# Side-chain swaps in a nanobody against a bacterial ABM domain-containing protein

The target was a bacterial ABM domain-containing protein: MIAVIFEVTLADGGRDGYLQRAARLAEQLGTMDGFVSIERFQSLNRPDRLLSLSFWRDEAALAAWRKLESHRMAQAAGRGGLFADYRLRVAAVLRDYGMHDRHQAPPDSLEAHSA

The starting nanobody, numbered sequentially along its chain, was: QVQLQESGGGLVAAGGSLRLSCAASGNKFRLNAMGWYRQAPGKERELVASINNDGRTYYADSVKGRFTISRDNAKNTVYLAMASLKPEDTAVYYCAAALVTISGRRELLEPEANYWGQGTQVTVSS

A model of the two together, with the target as the first chain:
């Protein structure tokens, strides 16, 4: 599983334009083979700073999306004036577990959780 | 491909009740938020109520205590129960849905909405 971590700092007045572009993006994501999920978060301390977190089956599934994403980011940064700054990270998910789903939890976390 | 089908509009006397329904079809992923906008003649479209996939709700001040939004995930349907209807509630009511919203916000923001229904007329006679 691959995580895509997109941190953006919005330019002044860029919020509605970004959200509208992001909504169109989400529609395209729903058609992509290997797309798992996406969620957006707002920084508690910086209302102009958003995090978009998406998950993908593998890098091959992500490759087609990256071509579209590169074009979209260039438009948003250039003509759109939507971003003051951005940073993108692509990471492999080493473990995936939660409060209830524990099968990938590390041994020390399993011991503490069950105690 | 995603379609929103509204039903339940009509003519009702002031003080009466109606229940709007909106069924979504054709979506591969769960819609993160669903809700209702309304537009009265000569006015801008306004958010009436919305509900997120985690069950959190938003209501416009003008409808609080009179309208209730609910969601049936198994039927992929959102409902708006409207009670104590007033002539001011007369409008076309549009179902809206978003695939992705900012987590932690209650309102379904208009720029976030991916899909819109065709609208259903609600008329409240005095």
């Amino acid at each position: 599983m691959i995580a895509v971590i997109f941190e953006v700092t919005l330019a002044d007045g860029g919020r509605d334009g970004y959200l509208q572009r992001a909504a169109r993006l989400a529609e395209q994501l729903g058609t992509m083979d290997g797309f798992v999920s996406i969620e957006r978060f707002q920084s508690l301390n910086r209302p102009d700073r958003l995090l978009s977190l998406s998950f993908w089956r593998d890098e091959a599934a992500l490759a087609a999306w990256r071509k579209l994403e590169s074009h979209r980011m260039a438009q948003a940064a250039g003509r759109g004036g939507l971003f003051a700054d951005y940073r993108l990270r692509v990471a492999a998910v080493l473990r995936d577990y939660g409060m209830h789903d524990r099968h990938q939890a590390p041994p020390d976390s399993l011991e503490a959780h069950s105690a | 491909q995603v379609q929103l089908q509204e039903s339940g509009g009509g003519l009702v006397a002031a003080g009466g009740s109606l229940r709007l329904s909106c069924a979504a079809s054709g979506n591969k992923f769960r819609l993160n938020a669903m809700g209702w906008y309304r537009q009265a003649p000569g006015k801008e479209r306004e958010l009436v109520a919305s509900i997120n996939n985690d069950g959190r709700t938003y209501y416009a001040d003008s409808v609080k205590g009179r309208f209730t939004i609910s969601r049936d995930n198994a039927k992929n349907t959102v409902y708006l129960a409207m009670a104590s209807l007033k002539p001011e509630d007369t409008a076309v009511y549009y179902c809206a849905a978003a695939l992705v919203t900012i987590s932690g916000r209650r309102e379904l923001l208009e720029p976030e909405a991916n899909y819109w229904g065709q609208g259903t007329q609600v008329t409240v006679s005095s």

All structures and effects reported here were computed predictions, not measurements.

## 1. N32Q

Swapping N32 in the binder's CDR1 for glutamine raised predicted affinity. The asparagine had made no lasting contact, whereas Q32 hydrogen-bonded to the backbone of target I38, probably because its extra methylene let the amide reach the strand. In CDR3, I102 gained contact with target Q42 and N114 a hydrogen bond to E27, while V100 left target A26 and Y115 left E27. This variant became the template, the best design so far and the basis for further swaps.

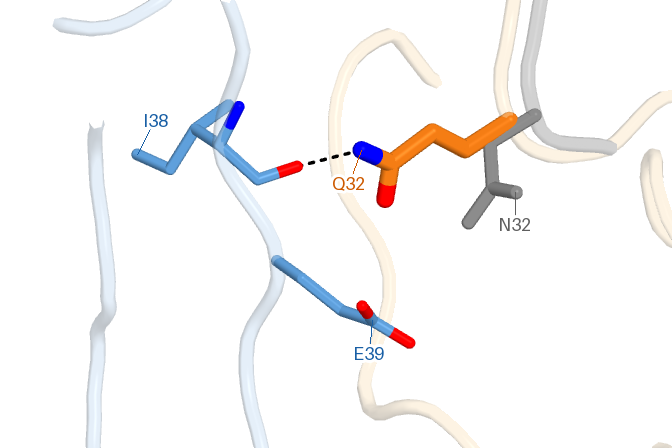
N32Q beside target I38 and E39, with the old side chain gray, the new one orange and target residues blue. Throughout, dashed lines are the polar contacts of just the one model drawn; some don't hold up in repeat predictions, and the text doesn't count them.

## 2. Q32D

Predicted affinity fell sharply with Q32D. The glutamine had bonded to the target's I38 backbone, but the aspartate variant could not be placed reliably. Shortening alone seemed an incomplete explanation, since asparagine had been tolerated. Aspartate also cannot donate a hydrogen bond, and may have been repelled by target E39.

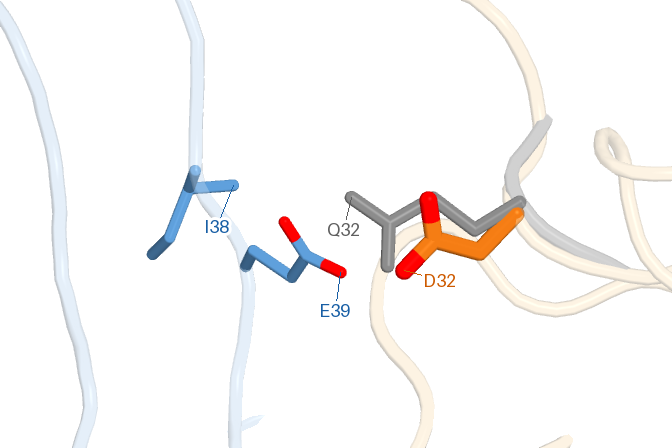
Q32D overlaid on the template's pose, near target I38 and E39.

## 3. K28R and L99V

Together, K28R in CDR1 and L99V in CDR3 were expected to hurt binding. Binder residue 28 stayed peripheral, grazing target T31 instead of G30. L99 had rested against target A26 and E27, while the shorter valine reached only A26. Binder F29 lost target F35, and the hydrogen bond to E27 passed from binder N114 to Y115. Poorer coverage of the helix was a plausible cause, though neither swap was isolated.

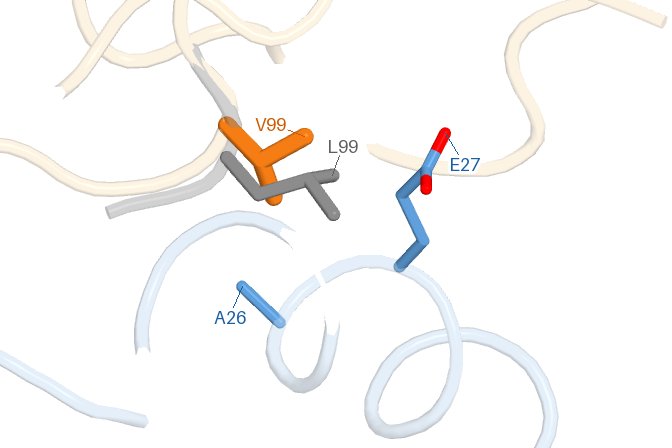
L99V beside target A26 and E27.

## 4. K28H and T101Y

The variant carrying K28H and T101Y had much lower predicted affinity. Binder K28 had only brushed target G30, and T101 in CDR3 had only brushed R40. With rings at both positions, no dependable complex emerged. Crowding was possible, but such faint original contacts did not explain the loss.

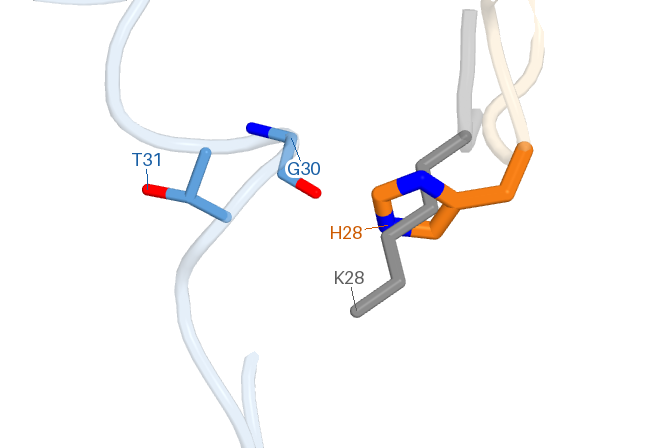
K28H overlaid on the template's pose, near target G30 and T31.

## 5. R105H

R105H, in CDR3, was expected to help binding. The arginine had placed a positive charge close to target R15, whereas the shorter, largely neutral histidine hydrogen-bonded to target Q42. Relief of repulsion and the new bond could both have contributed. The template now carried Q32 and H105.

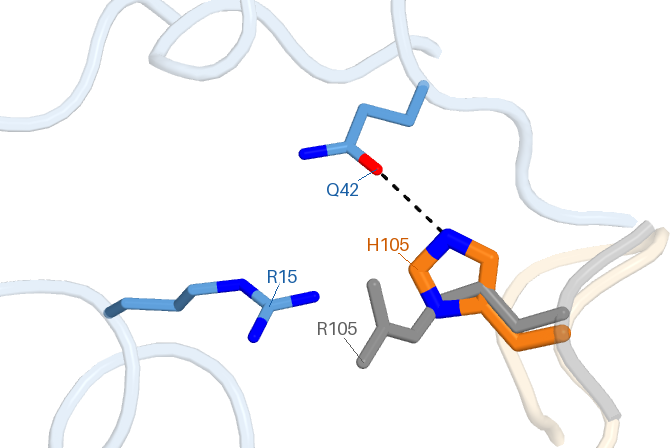
R105H with target R15 and Q42.

## 6. E112D

A large drop in predicted affinity followed E112D in CDR3. The glutamate had lain against target L19, and the aspartate variant had no well-defined position on the target. Because charge was unchanged, length probably mattered: losing a methylene leaves less nonpolar surface for the leucine and draws the carboxylate toward the loop's backbone.

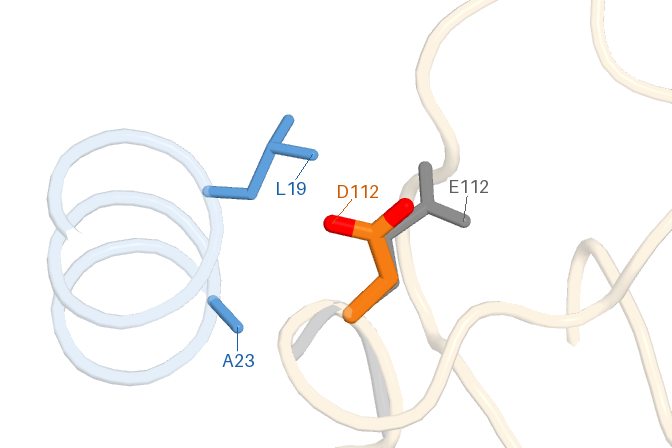
E112D overlaid on the template's pose, near target L19 and A23.

## 7. L99R and V100M

Combining L99R with V100M was expected to hurt badly. These CDR3 neighbours had bridged the target's helix and strand, L99 against A26 and E27, and V100 against I38 and R40. The variant gave no trustworthy arrangement. Longer, more flexible side chains may have fitted this junction poorly, even with E27 nearby as a possible partner for arginine, but their effects could not be separated.

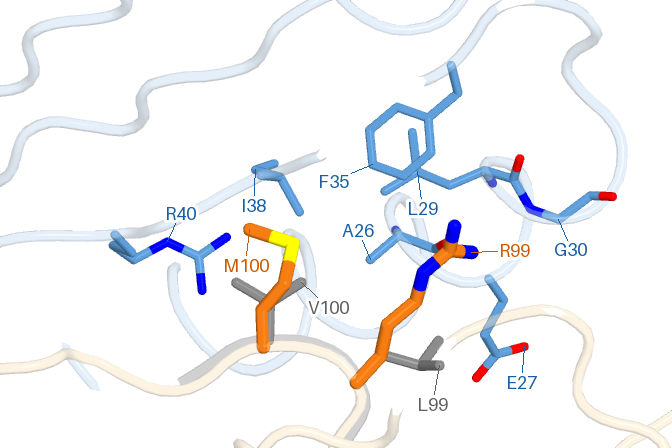
L99R and V100M overlaid on the template's pose, among target A26, E27, L29, G30, F35, I38 and R40.

## 8. F29D

Predicted affinity was essentially unchanged by F29D in CDR1. The phenylalanine had leaned on target G30 and F35, while the aspartate made no persistent contact. Binder P111 meanwhile picked up target L19. The aromatic contact therefore appeared dispensable, and the template kept F29.

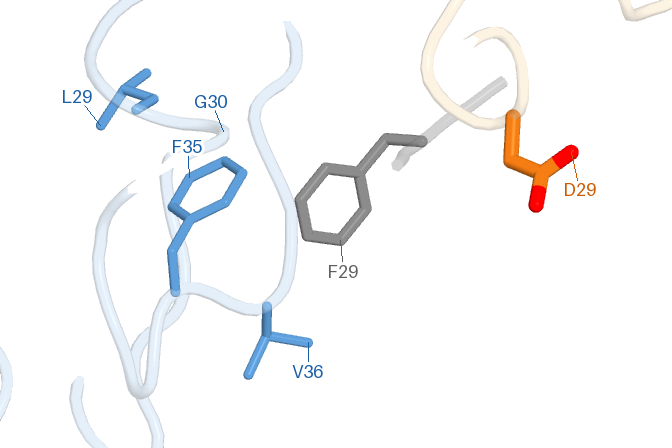
F29D near target L29, G30, F35 and V36.

## 9. F29D and A113I

Pairing F29D with A113I in CDR3 gave higher predicted affinity. D29 again gave up the contacts with target G30 and F35, and neither alanine nor isoleucine at binder position 113 steadily touched the target. Binder R30, however, now hydrogen-bonded to the backbone of target A26 and lay against L29 and G30. Binder N114 lost its packing against A23.

Since F29D alone had been neutral, A113I appeared to make the difference, at least alongside D29. Its effect was presumably indirect, perhaps through loop shape. Both swaps entered the template.

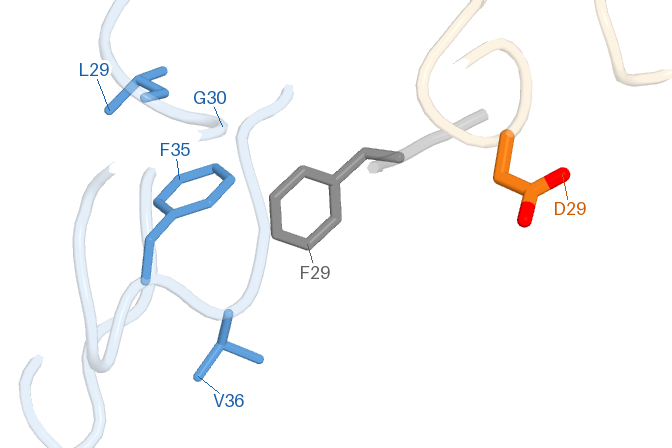
F29D near target L29, G30, F35 and V36.

## 10. L99S and L109Y

With L99S and L109Y, both in CDR3, predicted affinity was far lower. L99 had covered target A26 and E27, while L109 had only skimmed R15 and L19. The variant's placement was uncertain. Serine would remove most of the nonpolar surface at position 99 and tyrosine would add bulk at 109, so either could have been responsible.

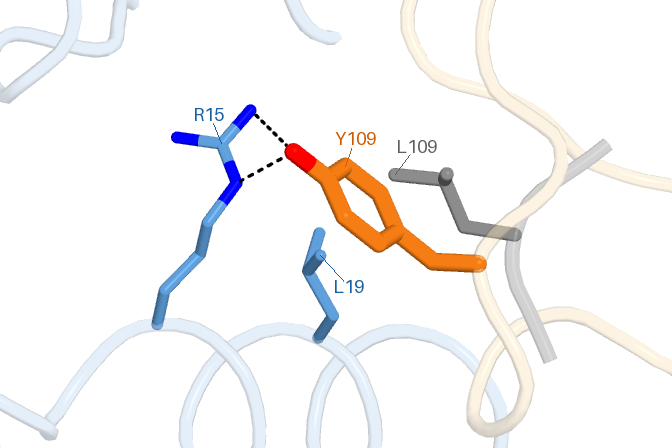
L109Y near target R15 and L19.

## 11. R30Y

R30Y in CDR1 was expected to hurt considerably. The arginine had bonded to the target's A26 backbone while lying along L29 and G30. Tyrosine lost these contacts and settled against target F35, and binder I102 gained target L19. An aromatic contact apparently could not replace a long, flexible donor reaching the helix backbone.

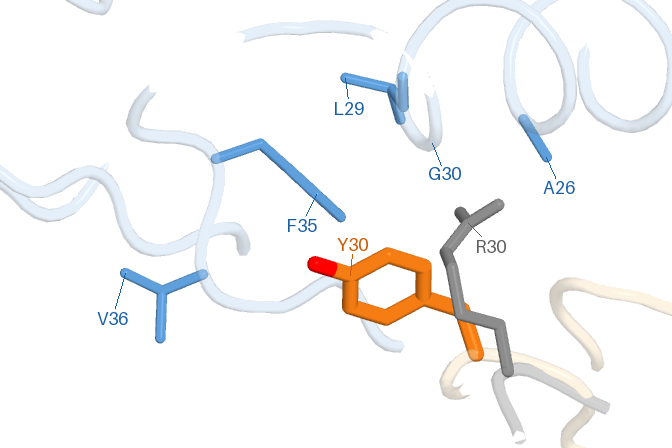
R30Y among target A26, L29, G30, F35 and V36.

## 12. R30Y and I102G

Adding I102G to R30Y also left predicted affinity far below the template's. Binder R30 had engaged target A26, L29 and G30, and I102 in CDR3 had lain along strand residues R40, F41 and Q42. This time no convincing complex was predicted. Glycine would strip away that packing and loosen the loop, although R30Y alone had already caused a large loss.

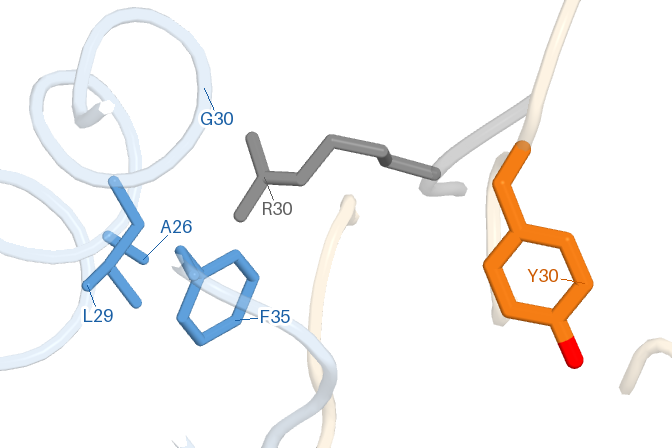
R30Y overlaid on the template's pose, near target A26, L29, G30 and F35.

## 13. N114L

The CDR3 swap N114L lowered predicted affinity steeply. The asparagine had hydrogen-bonded to target E27 and to the backbone of A23, and the leucine variant found no reliable seat. Leucine is similar in size but has no side-chain donor, which suggested that the polar bonds mattered.

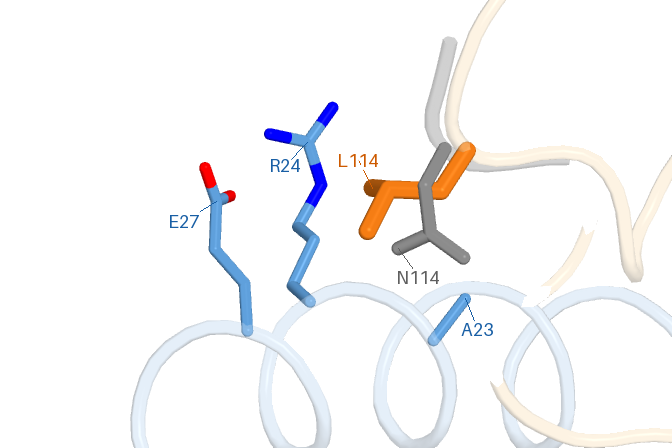
N114L beside target A23, R24 and E27.

## 14. N114H

Histidine at the same position, N114H, was likewise expected to hurt greatly. The model gave no credible replacement for the asparagine's bonds to target A23 and E27. Since histidine can donate hydrogen bonds, polarity alone seemed insufficient, and the site probably required the small amide's geometry.

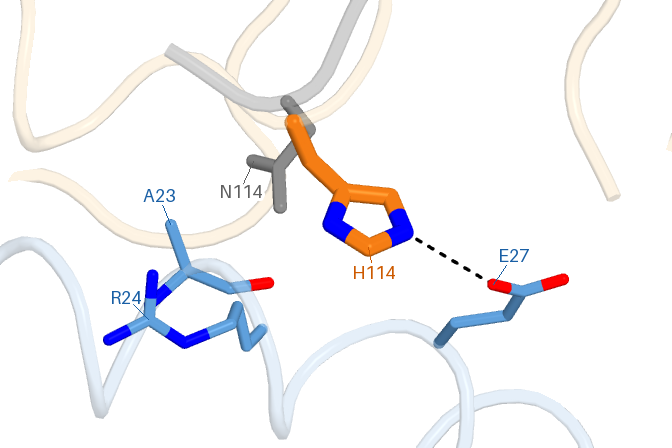
N114H beside target A23, R24 and E27.

## 15. Q32N and L99W

Predicted affinity was much lower when Q32N was combined with L99W. Binder Q32 had bonded to the target's I38 backbone and L99 had fitted against A26 and E27, but the variant's binding mode was unresolved. Asparagine had been the weaker residue in the starting design, and tryptophan may have crowded the helix. Their shares of the loss remained unknown.

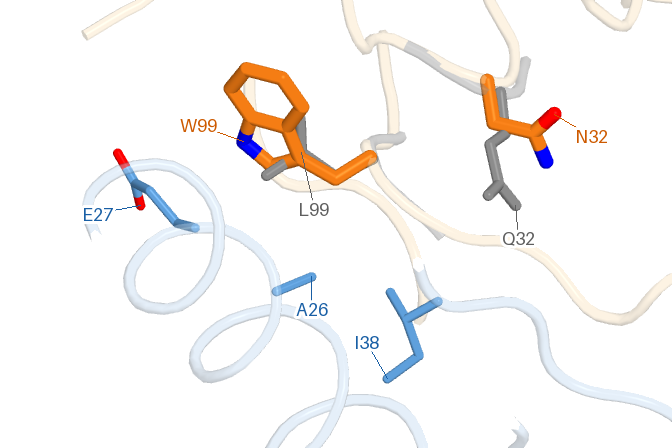
L99W and Q32N with target A26, E27 and I38.

## 16. P111I

P111I in CDR3 was expected to hurt severely. The proline had nestled against target D16, L19 and Q20, whereas the isoleucine variant could not be positioned with confidence. Both residues are nonpolar, so proline's compact ring or its restraint of the backbone was probably important.

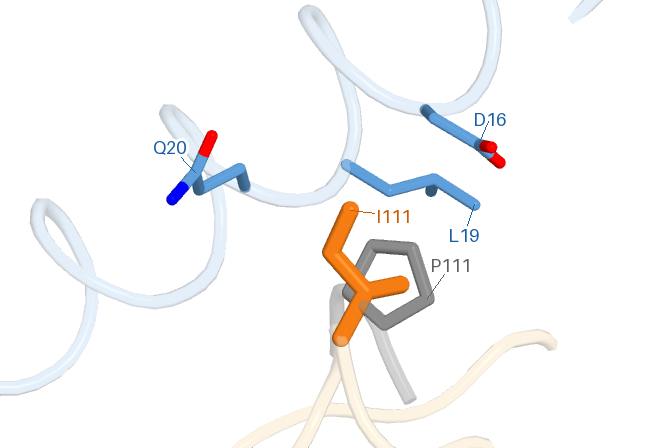
P111I beside target D16, L19 and Q20.

## The resulting design and the target's preferences

The best design was variant 9, carrying F29D, N32Q, R105H and A113I: QVQLQESGGGLVAAGGSLRLSCAASGNKDRLQAMGWYRQAPGKERELVASINNDGRTYYADSVKGRFTISRDNAKNTVYLAMASLKPEDTAVYYCAAALVTISGHRELLEPEINYWGQGTQVTVSS

Its predicted affinity was far higher than the starting nanobody's, although its modelled interface was only moderately certain.

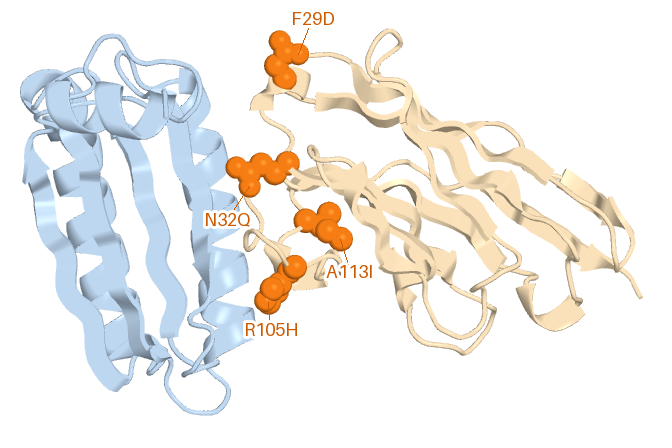
The final complex, with the target pale blue, the binder pale orange and side chains that differ from the start as orange spheres.

Along the target's strand, the predictions favored a neutral amide at binder position 32, long enough to reach the I38 backbone. Nonpolar V100 and I102 covered I38 and R40 to Q42, though neither was swapped alone. S103, never varied, hydrogen-bonded to target E39, touched F41 and paired backbone to backbone with R40.

Along the helical face, the predictions favored compact P111 against target D16, L19 and Q20, the full length of E112 against L19, and the small amide of N114 at A23 and E27. Binder R30 suited the A26 backbone. The medium-sized L99 also seemed preferred, although it was only ever replaced alongside another swap. Isoleucine at 113 was expected to help without direct contact, and binder F29 was dispensable.

The predictions argued against aspartate at binder positions 32 and 112, tyrosine at 30, isoleucine at 111, and leucine or histidine at 114. They also favored histidine over arginine at 105. Its bond to target Q42 was absent from the final interface, so the lasting benefit may have come from keeping positive charge away from target R15.